Researcher: The target is a DUF6884 domain-containing protein from Bacillales: MSQLCIIPCGKKKIWDKEPNRGATQVKDTYIGTFHTLCRNYALQFTDQWVVLSAKHGFLMPEDIVDENYDVTFNQKEKEIITLERLQHQVKAKRLDQVEELIILTGKKYKKVIEGSFDDRMPMKFPLEAYNGMGYMQQALKKAVENNIPIH

The starting design is a 63-residue minibinder: MEEFLRVLHYYRVALRKIERAGAEVERSGSLSDAAELALLIKIAGAHSRDLERLYREMKASGQ

A model of the two together, with the target as the first chain:
Amino acid sequence: MSQLCIIPCGKKKIWDKEPNRGATQVKDTYIGTFHTLCRNYALQFTDQWVVLSAKHGFLMPEDIVDENYDVTFNQKEKEIITLERLQHQVKAKRLDQVEELIILTGKKYKKVIEGSFDDRMPMKFPLEAYNGMGYMQQALKKAVENNIPIH
Amino acid sequence: MEEFLRVLHYYRVALRKIERAGAEVERSGSLSDAAELALLIKIAGAHSRDLERLYREMKASGQ
């Protein structure tokens, strides 16, 4: 079964550490703990991963981010990517050419993701079983360490 | 057998990622690319060990 994992970007980005770094591939851009745990989980237990960015939408690991940003889905709605643009990205990047989605983003991203894909696309939200950031991070770390997926 | 086939899928995916990552290390010579390859090798190792274990369990049970 082919699976696409959708992971969060997080607040910390490479430019927080290397301010003069130029345009950077997505796979090297996000440096926060939760992002890193999600990426490692996706690498181990799914076929592909993308980041969901409130500003840029769905980003493939090889896509380029050319500047730092600080935009979330629950703030600064003028800078938030539209649902129409997300739906276009899904088609253009062929993100729906998988059998199932594994969603590691938080609850506030759930409606946006559901609206971006066809209603019939199977989706799993394995982190919903864990109440709080600490428990979610522990679950991801244990899954990778023990080689046992939680989805 | 269902679990064996599931782990086999992840193992095969990891191998494809290793092939691509290995090509990038050869092209770039960068430590960052080598670190990515090292992580994928660790992942593939975890799956490989599980495949060996699952096979032994199936063989012992007459599966």
């Amino acid at each position: 079964m082919s699976q696409l994992c959708i992971i969060p970007c997080g607040k910390k980005k490479i430019w927080d550490k290397e301010p003069n770094r130029g345009a950077t591939q997505v796979k090297d851009t996000y440096i926060g703990t939760f992002h890193t745990l999600c990426r490692n989980y996706a690498l181990q237990f799914t076929d592909q991963w993308v980041v969901l960015s409130a500003k840029h939408g769905f980003l493939m690991p090889e896509d380029i981010v050319d500047e730092n940003y600080d935009v979330t889905f629950n703030q600064k709605e003028k800078e938030i990517i539209t649902l129409e643009r997300l739906q276009h990205q899904v088609k253009a990047k062929r993100l729906d050419q998988v059998e199932e989605l594994i969603i590691l983003t938080g609850k506030k991203y759930k409606k946006v993701i559901e609206g971006s894909f066809d209603d019939r696309m199977p989706m799993k939200f394995p982190l919903e079983a864990y109440n709080g950031m600490g428990y979610m991070q522990q679950a991801l770390k244990k899954a990778v360490e023990n080689n046992i997926p939680i989805h | 057998m269902e679990e064996f086939l599931r782990v086999l899928h992840y193992y095969r995916v990891a191998l494809r990622k290793i092939e691509r990552a290995g090509a990038e290390v050869e092209r770039s010579g960068s430590l960052s690319d080598a670190a990515e390859l090292a992580l994928l090798i660790k992942i593939a190792g975890a799956h490989s060990r599980d495949l060996e274990r699952l096979y032994r369990e199936m063989k012992a049970s007459g599966q």

How does it sit?

Modeller: All structures and outcomes here are computed estimates, not measurements. On the binder's first helix, H9 hydrogen-bonds to target D47, and V13 rests against that aspartate. Binder Y10 lies against target F45 and bonds to its backbone, while binder K17 bonds to the backbone of target L43 and T46, where a helix ends.

On the second helix, D33 and E36 form salt bridges with target K27, and I43 nestles against target L43 and Q44. Binder H47 hydrogen-bonds to the target's Q44 backbone and to N147, which also bonds to binder D50 and the A46 backbone.

Researcher: What is your best estimate: does D50A strengthen, weaken or preserve binding?

Modeller: Preserves it, by this estimate. Alanine only grazes target N147, losing the hydrogen bond, and binder Y10 loses its backbone bond too. Neither seems essential, but without a gain the start remains the working design.

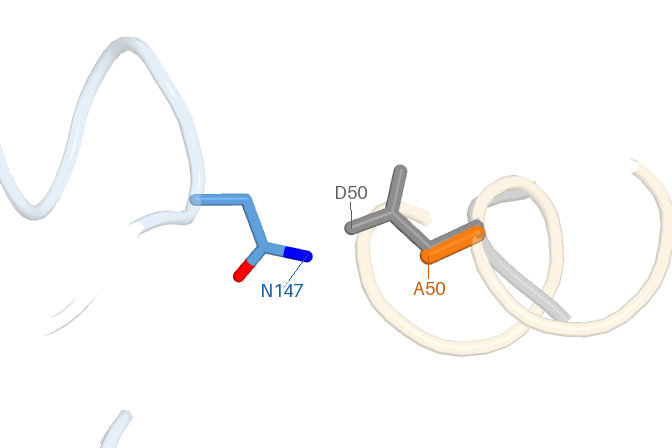
D50A beside target N147, with the old side chain gray, the new one orange and target residues blue. In every panel, a dashed line is a polar contact in that particular model; a bond that most other predictions lack is treated as absent in the text.

Researcher: Does I43Y weaken or strengthen the association?

Modeller: Weakens it greatly, in the prediction. Tyrosine still meets target L43 and Q44, but binder Y10 loses its backbone bond while H9 gains one to target M1. The larger ring may shift the binder's seating.

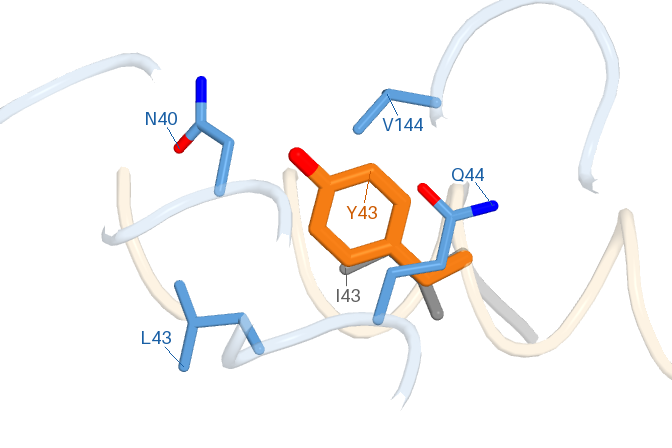
I43Y among target N40, L43, Q44 and V144.

Researcher: Could you check whether Y10R with I43N gives the target a stronger partner?

Modeller: No, a far weaker one is predicted, with no reliable placement. The substitutions remove the ring against target F45 and put a polar amide where isoleucine met target L43. This trial cannot separate their effects.

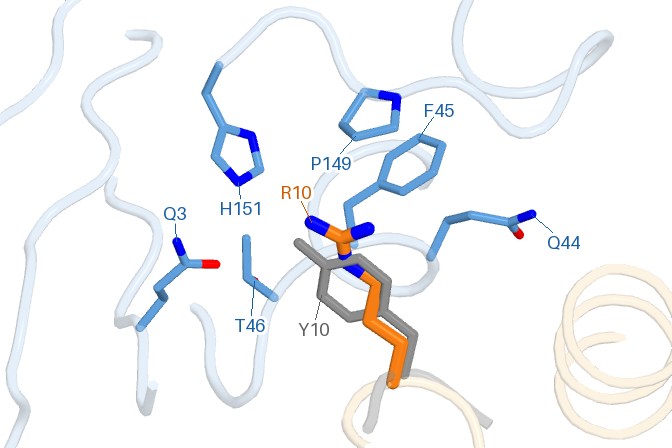
Y10R with nearby target residues, including Q44, F45 and T46.

Researcher: Which better describes K17S with H47L: a stronger binder or a weaker one?

Modeller: A much weaker one, as modelled, and its position is uncertain. Serine is probably too short for lysine's bonds to the target backbone, and leucine cannot replace histidine's bonds to target Q44 and N147.

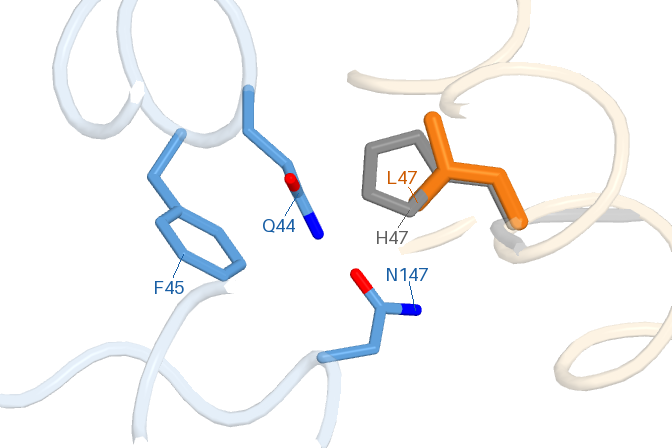
H47L laid onto the earlier design's pose, beside target Q44, F45 and N147.

Researcher: Would K17A with L39F bind more weakly or more strongly?

Modeller: Far more weakly, the prediction says, and no dependable arrangement emerges. Alanine removes lysine's hydrogen-bonding group, while phenylalanine adds bulk where binder L39 only brushed target N40 and L43. Either could contribute.

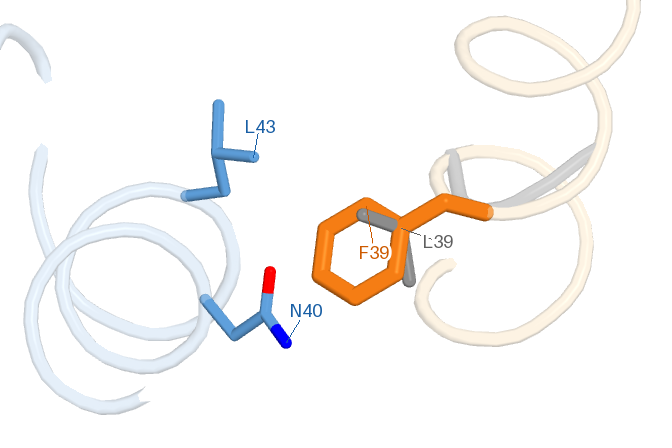
L39F overlaid on the earlier design's pose, near target N40 and L43.

Researcher: Does I43F strengthen, weaken or preserve binding?

Modeller: Weakens it, by this estimate. Phenylalanine keeps target L43 and Q44 and adds N40 and V144. Binder H9 bonds to target M1, and Y10 reaches target P149 but loses its backbone bond. Taken with I43Y, this suggests that aromatic rings fit poorly here, however much they touch.

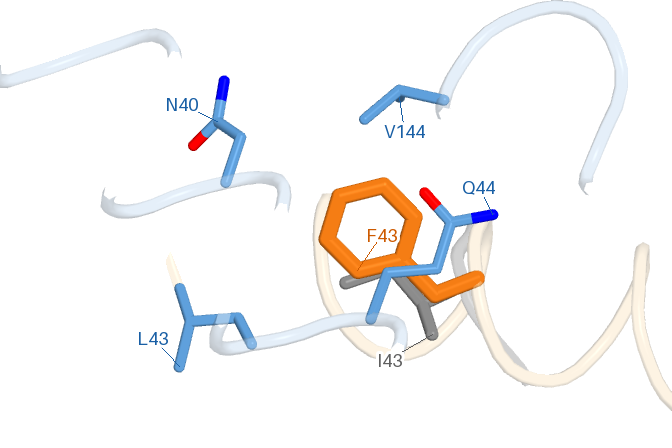
I43F among target N40, L43, Q44 and V144.

Researcher: Does D33E with H47L weaken or strengthen the association?

Modeller: It is predicted to weaken it sharply, leaving the pose unresolved. Glutamate retains the charge that paired with target K27, so losing histidine's hydrogen bonds is the likelier cause, though that substitution is not isolated.

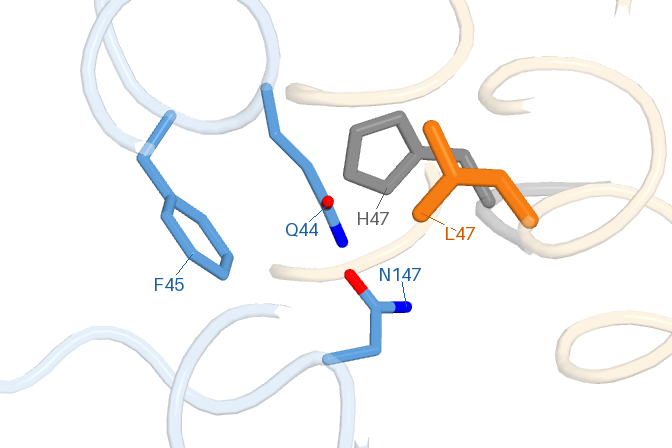
H47L beside target Q44, F45 and N147.

Researcher: Would V13E with A46L give the target a stronger partner?

Modeller: No, a roughly equivalent one, as computed. Glutamate still touches target D47, bringing like charges together. Leucine only skims target Q44, V144 and N147, without alanine's backbone bond, and binder Y10 loses its bond too. The contacts don't explain why this is tolerated.

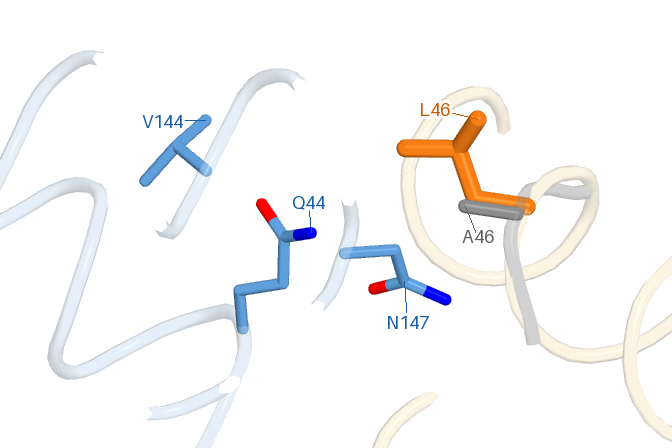
A46L near target Q44, V144 and N147.

Researcher: Is K17E with I43V a stronger binder or a weaker one?

Modeller: A far weaker one is expected, with no trustworthy placement. Glutamate cannot donate hydrogen bonds to backbone carbonyls as lysine does, and valine shortens the side chain that met target L43 and Q44. Both may matter.

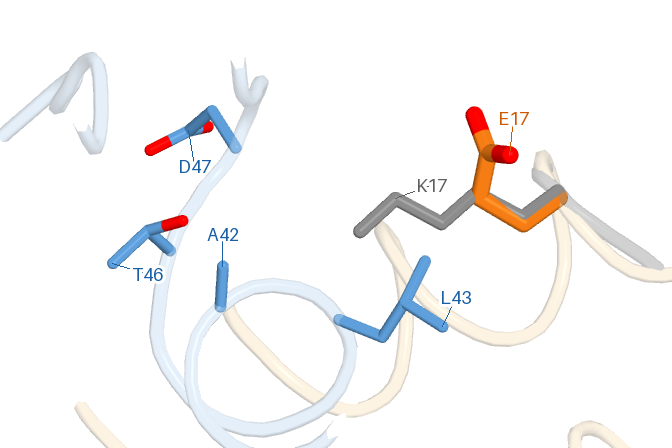
K17E laid onto the earlier design's pose, beside target A42, L43, T46 and D47.

Researcher: Would Y10A with D33S bind more weakly or more strongly?

Modeller: Probably neither; they are predicted to leave binding roughly equal. Alanine gives up target F45 and just brushes Q44, while serine loses the salt bridge to target K27. Both original side chains appear dispensable.

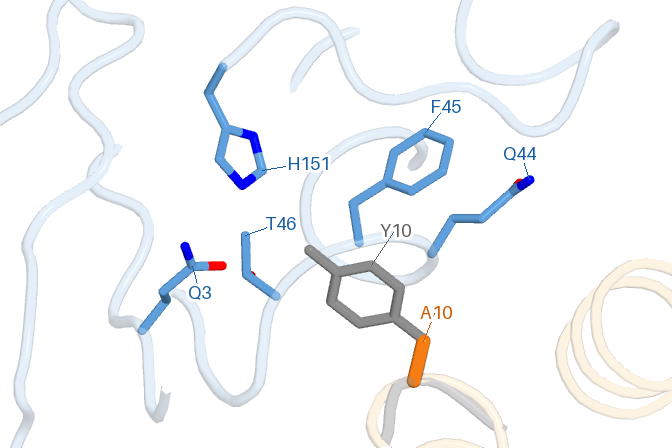
Y10A with nearby target residues, including Q44, F45 and T46.

Researcher: What is your estimate for V13L: stronger, weaker or preserved binding?

Modeller: Weaker, by this estimate. Leucine rests on target D47 just as valine does, so the contacts offer no explanation.

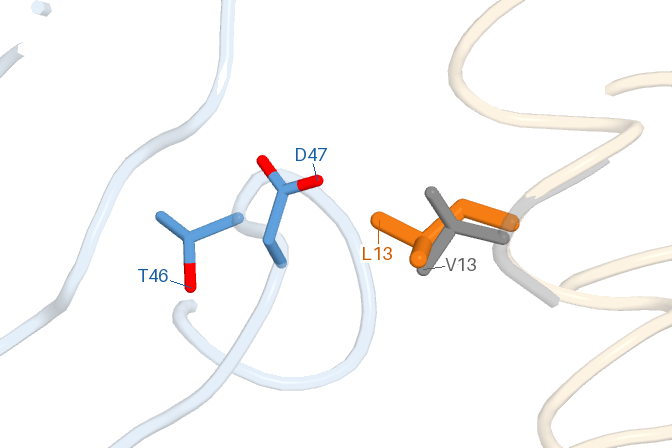
V13L beside target T46 and D47.

Researcher: Does H9F with Y10M weaken or strengthen the association?

Modeller: Weakens it, as modelled. Phenylalanine lies against target M1 and D47 but cannot make histidine's hydrogen bond. Methionine touches target F45 and T46 without tyrosine's backbone bond. Binder K17 gains a bond to the target's D47 backbone, apparently too little to compensate.

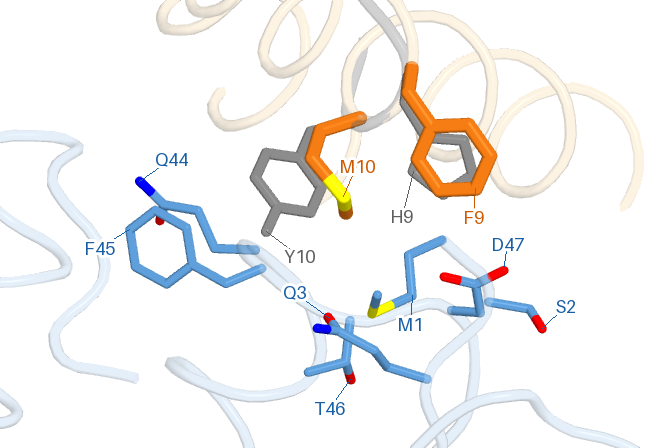
H9F and Y10M with target residues including M1, F45, T46 and D47.

Researcher: Could you check whether K17F makes a stronger partner?

Modeller: No, a much weaker one is predicted, and it cannot be placed reliably. This trial isolates position 17, suggesting that lysine's bonds to target L43 and T46 anchor the binder. Exposed carbonyls at a helix end generally suit a positively charged donor.

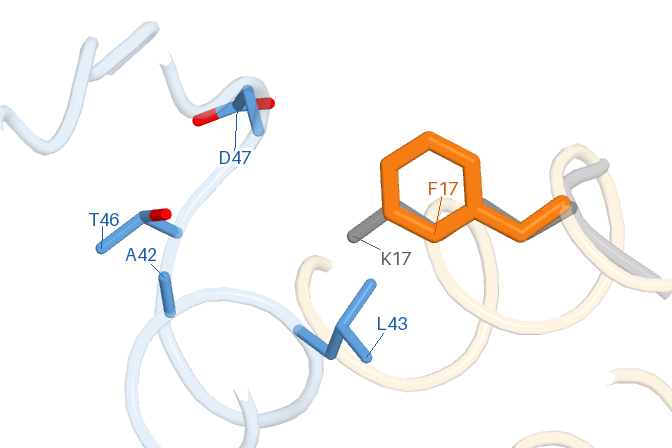
K17F beside target A42, L43, T46 and D47.

Researcher: Which describes K17Y with A46N: a stronger binder or a weaker one?

Modeller: A far weaker one, as computed. Tyrosine touches target L43 and bonds to the D47 backbone, but lysine's original bonds disappear. Asparagine scarcely reaches target N147. Binder L40 gains contact with target L43, while binder D33 approaches the like charge of target D28. The start is still the working design.

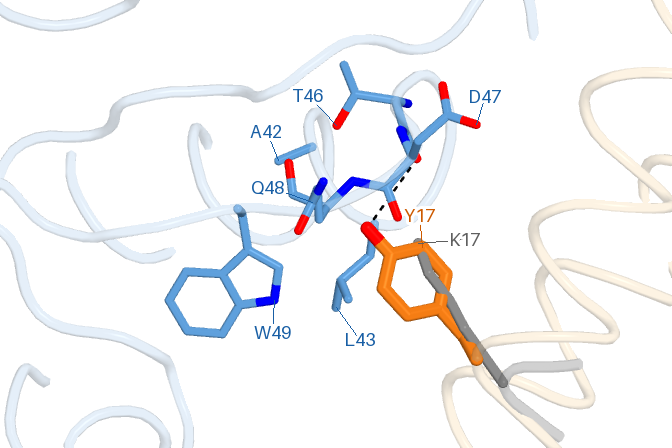
K17Y with target residues including L43, T46 and D47.

Researcher: Would H9Y with Y10R bind more weakly or more strongly?

Modeller: More strongly, by prediction, and this becomes the working design. Tyrosine keeps a hydrogen bond to target D47 and adds packing against M1 and D47. Arginine preserves the contact and backbone bond with target F45 and adds a salt bridge to D47. The credit belongs to the pair.

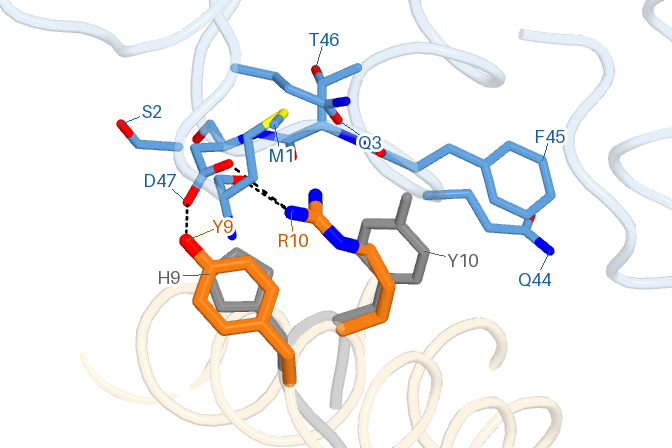
H9Y and Y10R with target residues including M1, F45 and D47.

Researcher: From there, does Y9H with D50G strengthen, weaken or preserve binding?

Modeller: Weakens it, by this estimate, so Y9 and D50 stay. Histidine keeps target D47 but loses M1, and glycine lets go of target N147. Binder H47 also loses its bond to N147, and binder S32 its bond to target D28. Since D50A was tolerated, lost tyrosine packing or glycine's helix-loosening tendency may be responsible.

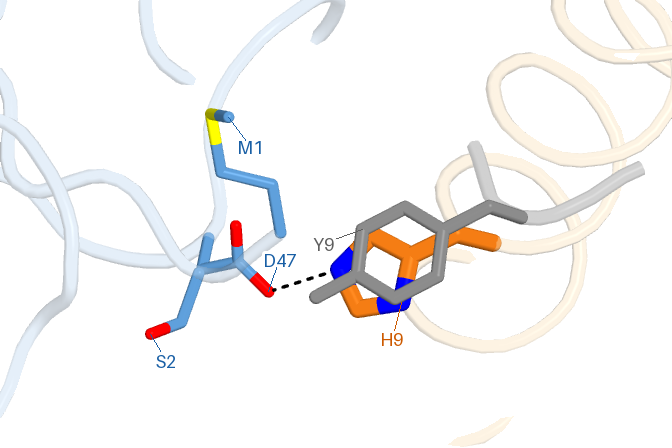
Y9H beside target M1, S2 and D47.

Researcher: Does R10L weaken or strengthen the association?

Modeller: Strengthens it, in the prediction, so L10 joins Y9 in the working design. Leucine keeps only the packing against target F45, giving up the backbone bond and salt bridge. Perhaps those polar contacts barely repay the cost of shedding water and immobilizing arginine; the contacts alone don't explain the gain.

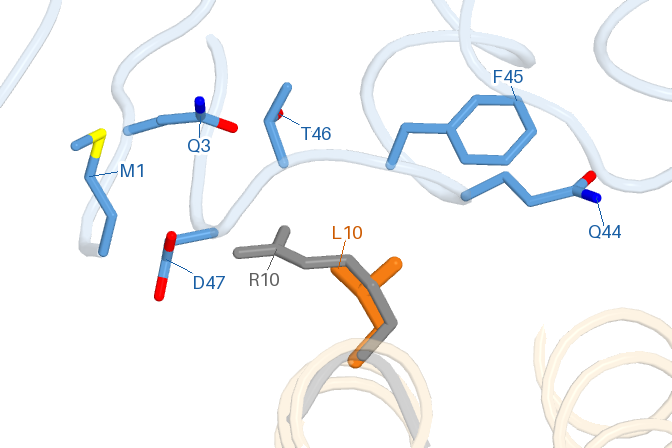
R10L with target residues including Q44, F45 and D47.

Researcher: Does A34K with K59L give the target a stronger partner than the working design?

Modeller: Yes, a stronger partner is predicted, and both are kept. Neither second-helix position touches the target consistently, before or after. Binder K17 gains contact with target D47, while binder E36 loses its salt bridge to target K27. The benefit is presumably indirect, and its cause is unclear.

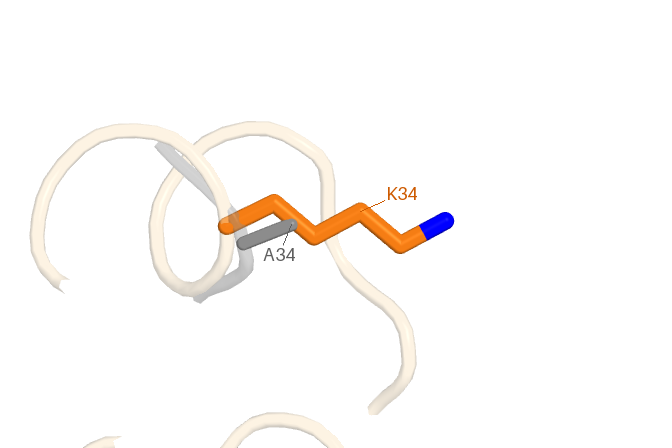
A34K, with no target residue close enough to be drawn.

Researcher: Which design is best overall?

Modeller: The one carrying H9Y, Y10L, A34K and K59L, predicted to bind far better than the start: MEEFLRVLYLYRVALRKIERAGAEVERSGSLSDKAELALLIKIAGAHSRDLERLYREMLASGQ

Its interface is modelled confidently, and includes binder R6 against target P149 and binder S32 bonded to target D28.

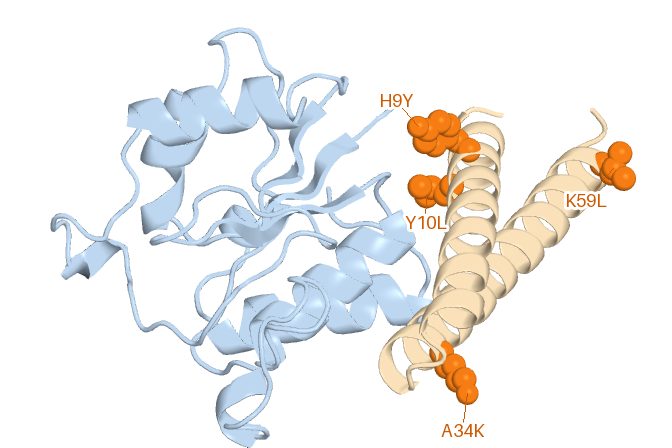
The whole final complex, target pale blue and binder pale orange, with side chains that differ from the start as orange spheres.

Researcher: What does this target want from a binder?

Modeller: The predictions favor lysine at binder position 17 for the backbone of target L43 and T46, and isoleucine at 43 against target L43 and Q44. Histidine at 47 seems to suit target Q44 and N147, though it was replaced only alongside other substitutions. Around target D47, they favor valine at 13 and, on paired evidence, tyrosine at 9, which both packs and hydrogen-bonds. Leucine at 10 suits target F45. Individual salt bridges to target K27 and the bond from binder D50 appear less important.

They argue against replacing binder K17, against aromatic rings at 43 and leucine at 13, and probably against leucine at 47.